A leucine on a surface loop of the target, a cupin from Spirochaetales, lay in the middle of the site addressed by a 118-residue nanobody (VHH). All structures and binding effects described here came from computation, not from measurement.

Target sequence: MQEKVIDSEMHGFRDVFFSKGWRVAYADYNPLGNDIAAIHKIEKHLETEEVFYLLKGSVCLVTAGQGEAIGPLICHYLKEGTLYVVDKGEWHVGVFHPGSAVLIVENEAESLSNSYELCSKDRESLKKIFI

Starting nanobody sequence: QVQLVESGGGLVQAGGSLRLSCAASGSTLSDLFVGWYRQAPGKQRDFLAVIYVSGSTRYADSVKGRFTISRDNAKNTAYLQMNSLKVEDTAVYYCAAAPPDDQRTFYWGQGTQVTVSS

Predicted complex (target, then binder):
């Protein structure tokens, strides 16, 4: 058995444990990284899924479909006790409220990914659906 | 590659003011989100203020109205103006920066000590 302590001096995303095929990460609110005002990019992982599980507070998992271009931005507020799976090729980004944290399970290594830089119009649309 | 160096810390009496500086090299600060954090002994590192690439700012409730974040692009330097200092503000103060296109990369300075005496 191993005990993994979350580093209290770090903020935002950090890896906690690596195994063959998968890793566990912890992400908490960081105004520089995952506040609504910090969101400039959305991503999709072409060959792997990503799992989100709410630990505390409020987090919106934003999706934008599985096409080559982003579709409509949809905010999915994570519920306690529910495991959320981002599908292969699904555009997504997590947007955090202060005091929030999630556990993440994903592939152990970097996977093939596409990114899309959100323009000012996209970011304004995101602000309207983030409450 | 980005290096951040804080300066301007020291001893100050309660009610006083201090301005911290964060000099950057290896990147242009106006292309980064820049923030200030602090850590008191035995506590976690707490967020204080951020200035985004847009120029908009956000503050922790504990310092709102007393602290002001700014940057001088010509000097590639960010500042934290701290007014009406309290003993509770005693901590090591850290500058941080993050690129808008990478939510998992953060750059940290080594910290500067601020001690507020009564």
């Amino acid at each position: 058995m191993q005990e993994k302590v979350i580093d209290s001096e770090m903020h935002g995303f950090r890896d906690v444990f690596f195994s063959k095929g998968w890793r566990v990460a912890y992400a908490d609110y960081n105004p520089l990284g995952n506040d609504i005002a910090a969101i400039h990019k959305i991503e999709k992982h072409l060959e792997t899924e990503e799992v989100f599980y709410l630990l505390k507070g409020s987090v919106c998992l934003v999706t934008a479909g599985q096409g080559e271009a982003i579709g409509p931005l949809i905010c999915h507020y994570l519920k306690e006790g529910t495991l959320y799976v981002v599908d292969k090729g699904e555009w997504h980004v997590g947007v955090f409220h202060p005091g929030s944290a999630v556990l993440i399970v994903e592939n152990e290594a970097e996977s093939l990914s596409n990114s899309y830089e959100l323009c000012s119009k996209d970011r304004e649309s995101l602000k309207k659906i983030f409450i | 590659q980005v290096q951040l160096v804080e300066s301007g810390g020291g001893l100050v009496q309660a009610g006083g003011s201090l301005r911290l500086s964060c000099a950057a090299s290896g990147s242009t600060l106006s292309d980064l989100f820049v923030g200030w954090y602090r850590q008191a002994p035995g506590k976690q590192r707490d967020f204080l203020a951020v200035i985004y690439v847009s120029g908009s700012t956000r503050y922790a409730d504990s310092v709102k109205g007393r602290f002001t974040i700014s940057r001088d692009n010509a000097k590639n330097t960010a500042y934290l103006q701290m007014n009406s200092l309290k003993v509770e503000d005693t901590a090591v103060y850290y500058c941080a920066a993050a690129p808008p296109d990478d939510q998992r990369t953060f750059y940290w300075g080594q910290g500067t000590q601020v001690t507020v005496s009564s």

Numbering ran sequentially along each chain, not by an antibody scheme. The leucine, target L32, was initially surrounded by binder F33, Y37, V50, A98 and F106. Elsewhere, binder R58 formed a salt bridge with target D35, and binder R104 paired with target E50 and E106. Each trial applied substitutions to the baseline, meaning the best design up to that point, and was compared with it.

Trial 1 made Y52->F in CDR2, where the tyrosine hydrogen-bonded to the backbone of target P31 and rested against target P31, A37 and A38. The prediction flagged a large loss of affinity. The variant could not be placed reliably on the target, so its contacts were unknown. Phenylalanine lacks only the hydroxyl, which suggested that the hydrogen bond helped to position the binder.

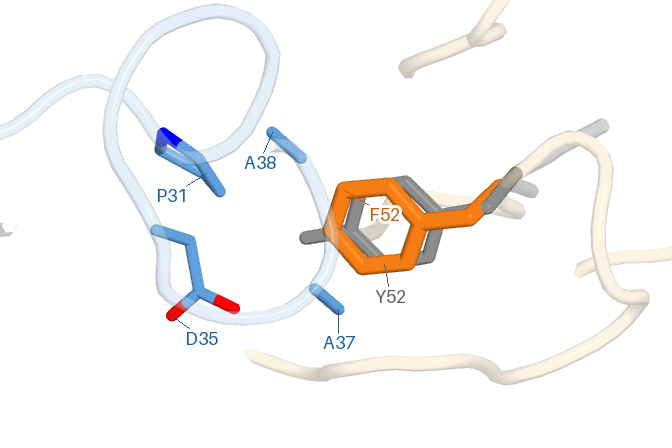
Binder Y52->F beside target P31, D35, A37 and A38, with the old side chain in gray, the new one in orange and target residues in blue. In every panel, a dashed line is a polar contact in that particular model; the description keeps to bonds found in a majority of the models.

Trial 2 made Y52->V, replacing the same tyrosine at target P31, A37 and A38 with a short, branched side chain. For this variant, the predicted affinity declined steeply. Again no dependable binding geometry emerged. Valine has neither the hydroxyl nor the reach of the ring, and probably could not span the gap to the target loop.

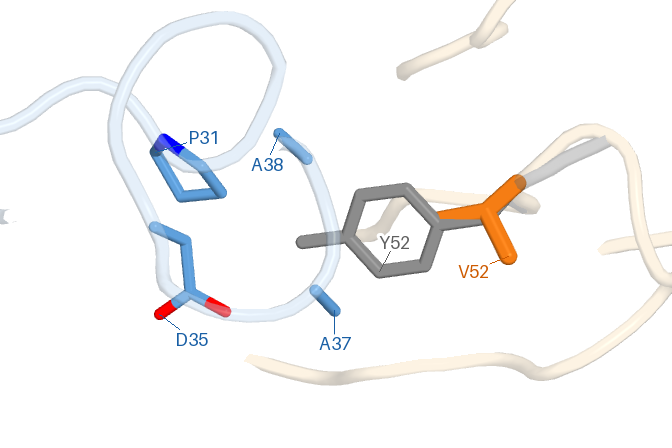
Binder Y52->V, laid onto the earlier design's pose, with target P31, D35, A37 and A38.

Trial 3 made P100->V/Q103->P in CDR3. Binder P100 had leaned on target H40, while Q103 only grazed target G33, I39 and V93. Per the model, the pair probably boosted affinity greatly, and it entered the baseline. V100 kept the contact with target H40, and P103 settled against target G33. Binder Y37 lost its hydrogen bond to target N30, and binder Q39 let go of target E9. These contacts did not readily explain the gain. Relocating a proline may have favored the bound shape of the loop, but neither substitution was tested alone.

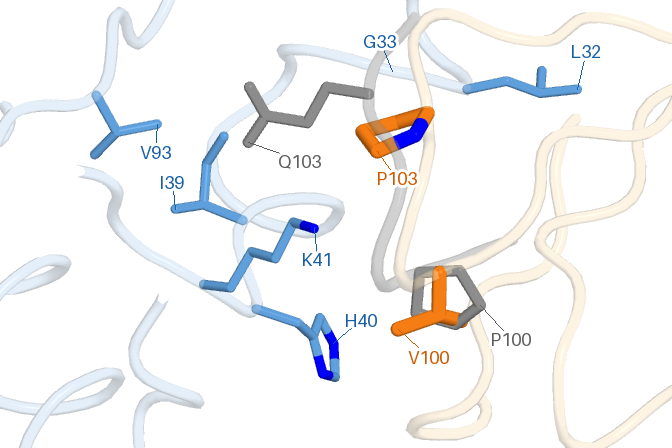
Binder P100->V/Q103->P with target L32, G33, I39, H40, K41 and V93.

Trial 4 made F33->L in CDR1, where the ring lay against target L32, A38 and H40. The variant's modelled engagement with the target faded sharply. Leucine still touched target L32 and A38 but no longer reached H40, which binder V53 now contacted, and binder Q44 gained a hydrogen bond to target S8. A plausible reading was that leucine gave up some of the ring's packing while offering no polar interaction of its own in exchange.

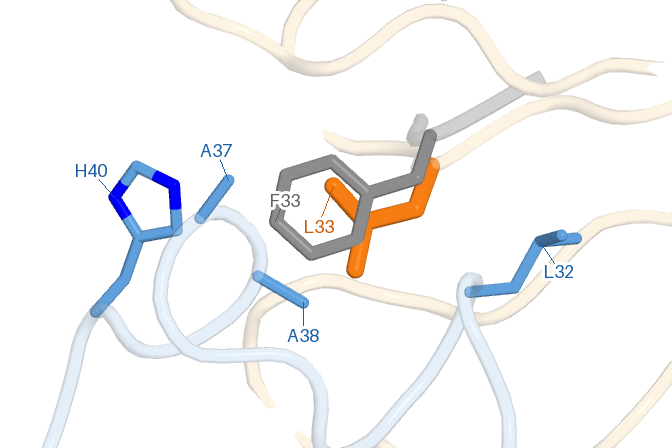
Binder F33->L with target L32, A37, A38 and H40.

Trial 5 made F33->G/S56->W, removing the ring that met target L32, A38 and H40 and enlarging a CDR2 serine that just brushed target A37. Predicted binding went down by a wide margin. W56 made fuller contact with target A37, but the new glycine scarcely reached target L32. Among other shifts, binder Y37 left that leucine and regained its hydrogen bond to target N30. Uncovering the leucine was a likely cause, although the tryptophan could also have contributed.

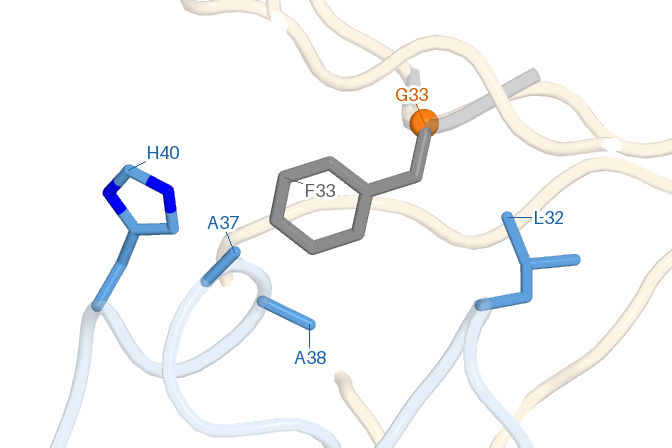
Binder F33->G with target L32, A37, A38 and H40.

Trial 6 made Y52->F/T105->I. Binder Y52 still bonded to the backbone of target P31 and touched P31, A37 and A38, whereas T105 in CDR3 had no consistent partner on the target. The variant was expected to bind far less tightly than the baseline. Its modelled complex was too uncertain to interpret. Given trial 1, the missing hydroxyl could have been enough, and the effect of the isoleucine remained unresolved.

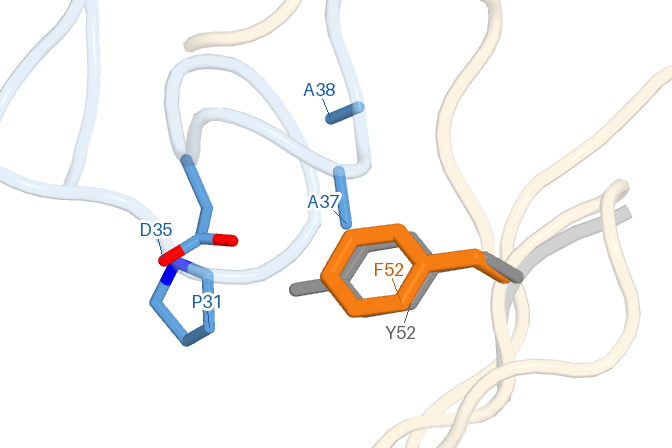
Binder Y52->F, superimposed on the earlier design's pose, with target P31, D35, A37 and A38.

Trial 7 made Y52->F/F106->Q, altering both the tyrosine bonded to target P31 and a CDR3 ring that covered target N30 and L32. A large drop in predicted affinity was flagged. F52 lay against target P31, D35, A37 and A38 without the hydrogen bond. Q106 hydrogen-bonded to target N30 and the backbone of target H11, and binder Y37 also bonded to N30. However, Q106 did not touch target L32, and binder V50 moved from that leucine to target P31. The added polar contacts apparently did not repay the lost hydroxyl and nonpolar packing, whose shares could not be separated.

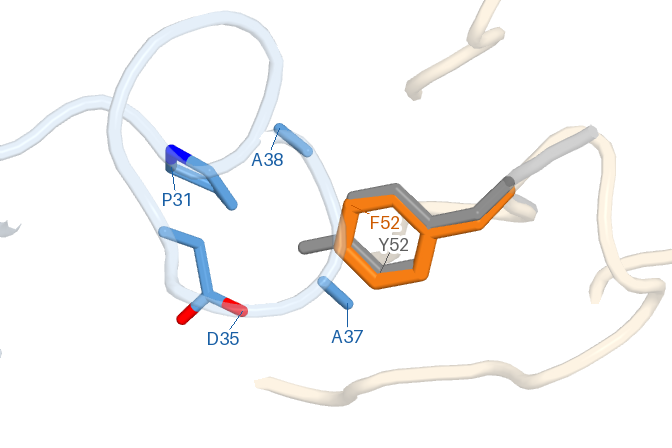
Binder Y52->F with target P31, D35, A37 and A38.

Trial 8 made Y52->F alone, removing the hydroxyl bonded to target P31 from a baseline that now carried V100 and P103. The computed affinity of this variant declined greatly. As in trial 1, no trustworthy placement was found, suggesting that the altered CDR3 had not relieved the dependence on that hydrogen bond.

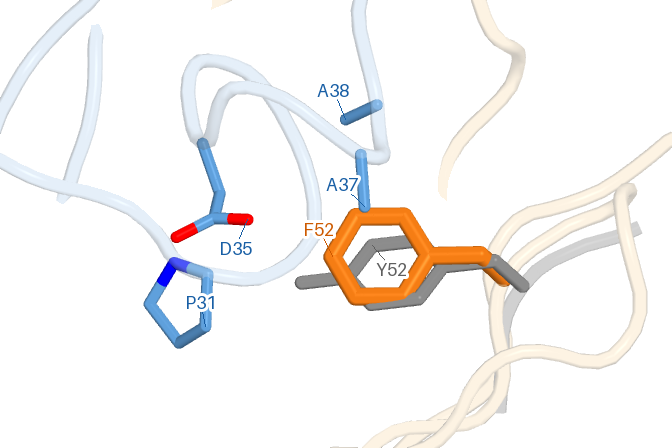
Binder Y52->F, overlaid on the earlier design's pose, with target P31, D35, A37 and A38.

Trial 9 made R58->Y/A98->S. In the baseline, R58 in CDR2 hydrogen-bonded to target Y29 and formed a salt bridge with target D35, while A98 in CDR3 touched target L32. According to the model, the pair probably lowered affinity substantially. Y58 only skimmed target Y29, P31 and P98. S98 stayed against target L32, but binder Y37 lost that contact, and binder Q39 regained a hydrogen bond to target E9. Either removing the arginine's polar interactions or placing a hydroxyl beside the leucine could have been responsible.

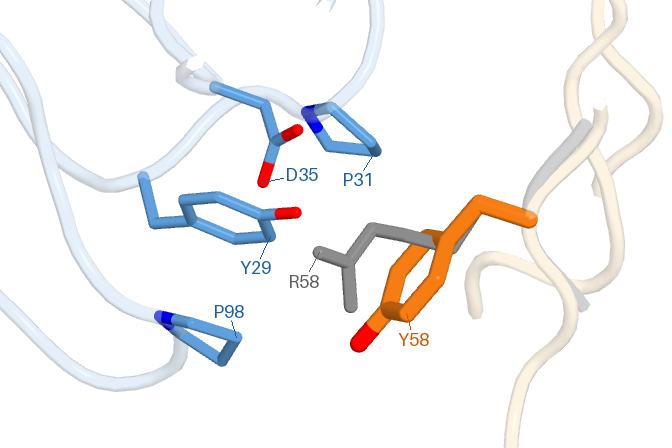
Binder R58->Y with target Y29, P31, D35 and P98.

Trial 10 made F33->W, enlarging the ring that sat among target L32, A38 and H40. Engagement with the target was predicted to fade severely. No reliable arrangement of the two proteins was obtained. The indole may have been too bulky for the space, though there were no contacts to confirm this.

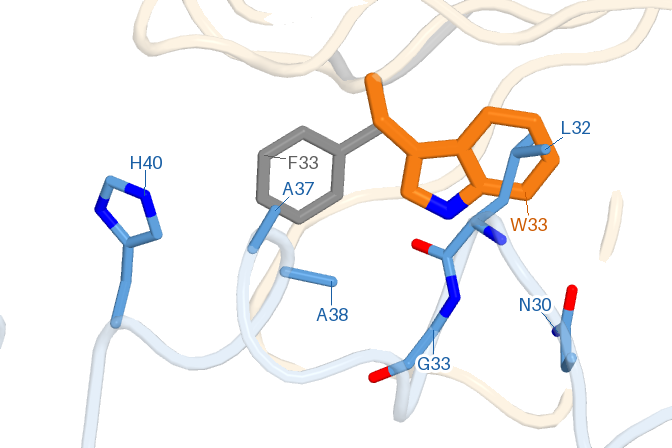
Binder F33->W, laid onto the earlier design's pose, with target N30, L32, G33, A37, A38 and H40.

Trial 11 made G35->M/Y52->V. Binder G35 in CDR1 had only marginal contact with target L32, and Y52 held its usual place at target P31, A37 and A38. Computed binding went down steeply, and the variant's position on the target was left uncertain. Valine at position 52 had already fared poorly alone and could have accounted for the result, so little was learned about the methionine.

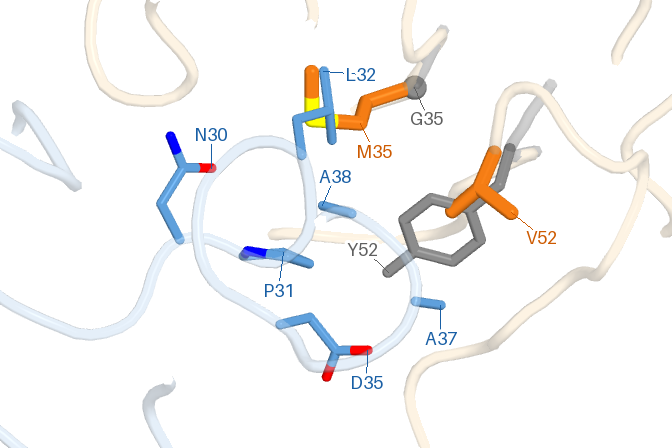
Binder G35->M/Y52->V, superimposed on the earlier design's pose, with target N30, P31, L32, D35, A37 and A38.

Trial 12 made S56->D, putting a negative charge where serine had lightly touched target A37. The variant was expected to bind about as well as the baseline, which was retained. D56 made only glancing contact with target K127, and binder R58 lay more closely against target D35 while losing its hydrogen bond to target Y29. Position 56 seemed to sit at the rim, where an aspartate could remain solvated at little cost or benefit.

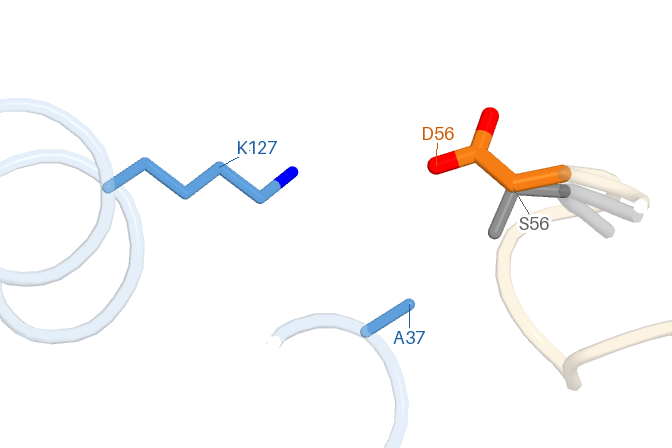
Binder S56->D with target A37 and K127.

Trial 13 made F33->L/V50->L. Both original residues contacted target L32, V50 doing so from CDR2, and F33 also reached target A38 and H40. The calculation flagged a large affinity loss and gave no credible complex. F33->L had been unfavorable alone, and lengthening a second side chain beside the target leucine apparently did not compensate.

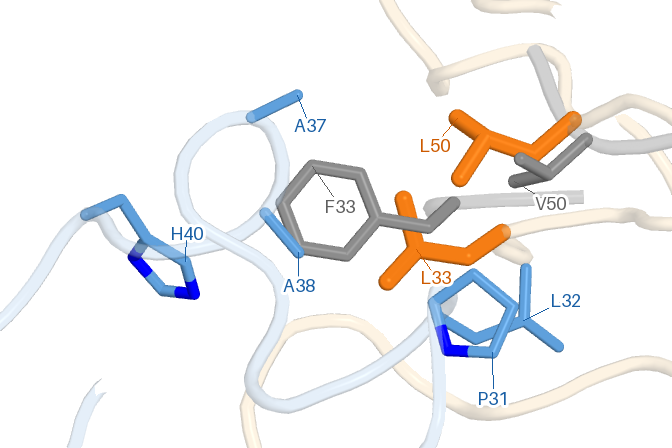
Binder F33->L/V50->L with target P31, L32, A37, A38 and H40.

Trial 14 made F33->N, exchanging the ring against target L32, A38 and H40 for a small amide. For this variant, the predicted affinity improved, and it became the baseline. N33 kept contact with target L32 and added a hydrogen bond to its backbone. Binder V53 took up the contact with target H40, while binder R58 lost its salt bridge to target D35. The similarly sized leucine of trial 4 had also brought V53 onto that histidine, so the backbone hydrogen bond was the likeliest source of the advantage.

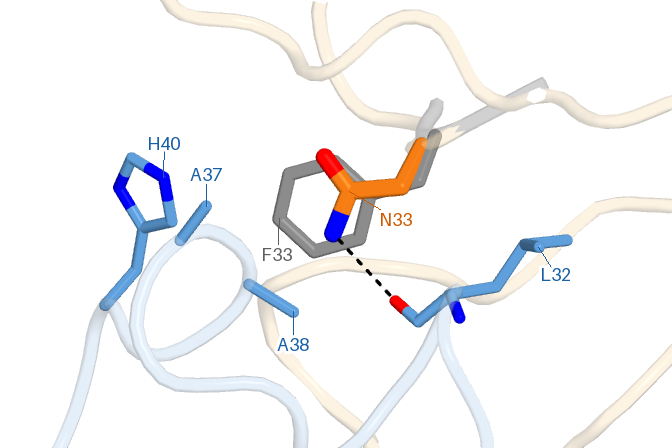
Binder F33->N with target L32, A37, A38 and H40.

Trial 15 made N33->G, deleting the side chain that both touched target L32 and bonded to its backbone. Per the model, this probably lowered affinity a great deal. The glycine hardly met the leucine, binder Y37 and F106 also came away from it, and binder V53 left target H40. Contacts returned with target N30, G33 and D35, but apparently counted for less. The side chain at binder position 33 thus seemed to help organize its neighbors around the leucine.

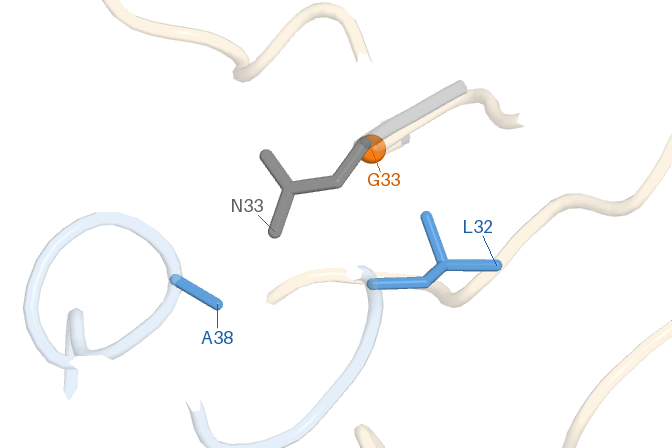
Binder N33->G with target L32 and A38.

Trial 16 made Y52->F on the baseline carrying N33, where the tyrosine still bonded to target P31 and lay against P31, A37 and A38. The variant's predicted engagement faded, though less drastically than in earlier tests of this substitution. F52 touched target D35, A37 and A38 but no longer P31, and binder R58 traded its hydrogen bond with target Y29 for the salt bridge with D35. The hydroxyl again appeared to tie the ring to the target loop.

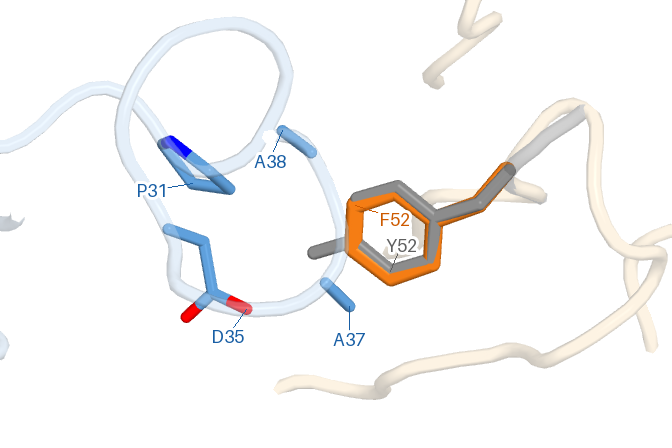
Binder Y52->F near target P31, D35, A37 and A38.

Trial 17 made A98->V/F106->M in CDR3, where the alanine touched target L32 and the phenylalanine covered target N30 and L32. Predicted binding went up, and both substitutions were kept. V98 reached target G33 as well as L32, while M106 contacted only target N30. Binder F47 joined the residues around the leucine, and binder R58 recovered its salt bridge with target D35. A larger side chain at 98 and a more flexible one at 106 may together have improved the fit, but neither could be credited alone.

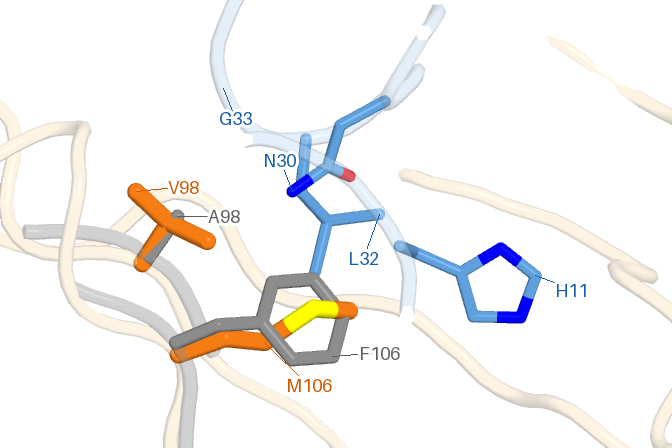
Binder A98->V/F106->M with target H11, N30, L32 and G33.

The design from trial 17 was the best overall, carrying F33->N/A98->V/P100->V/Q103->P/F106->M. It was predicted to bind far better than the starting nanobody, and its interface was modelled with confidence.

Final nanobody sequence: QVQLVESGGGLVQAGGSLRLSCAASGSTLSDLNVGWYRQAPGKQRDFLAVIYVSGSTRYADSVKGRFTISRDNAKNTAYLQMNSLKVEDTAVYYCAAVPVDDPRTMYWGQGTQVTVSS

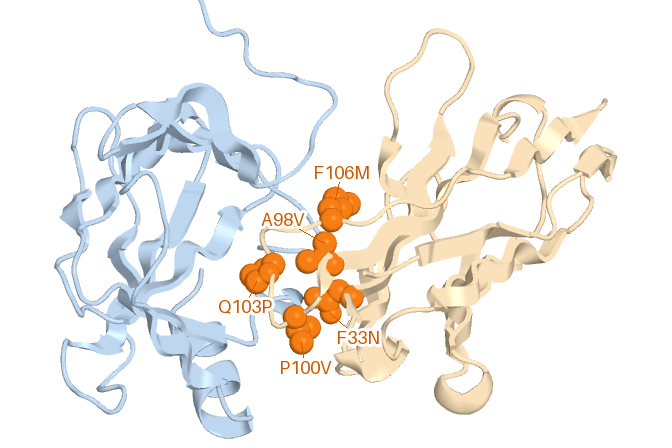
The whole final complex, with the target in pale blue, the binder in pale orange and the side chains that differ from the start as orange spheres.

Overall, the predictions favored a binder that enclosed the side chain of target L32 and hydrogen-bonded to the backbone of its loop. Binder Y37, F47, V50 and V98 supplied the nonpolar enclosure, while tyrosine at 52 and asparagine at 33 bonded to the backbone at target P31 and L32, respectively. In CDR3, the favored residues were V100 with P103 and V98 with M106, each supported only as a pair. Around this core, binder V53 and V100 met target H40, and binder D101 made a backbone hydrogen bond with target K41. Arginines matched the target's acidic residues, binder R58 at D35 and binder R104 at E50 and E106, although the first was never varied alone and the second never varied at all.

The predictions disfavored phenylalanine or valine at binder position 52, and glycine, leucine or tryptophan at 33, whereas position 56 tolerated aspartate. Variants with serine at 98 or glutamine at 106 also fared poorly, though each carried a second substitution. Extra hydrogen bonds at the edge of the site were not predicted to make up for a looser hold on the leucine and its loop.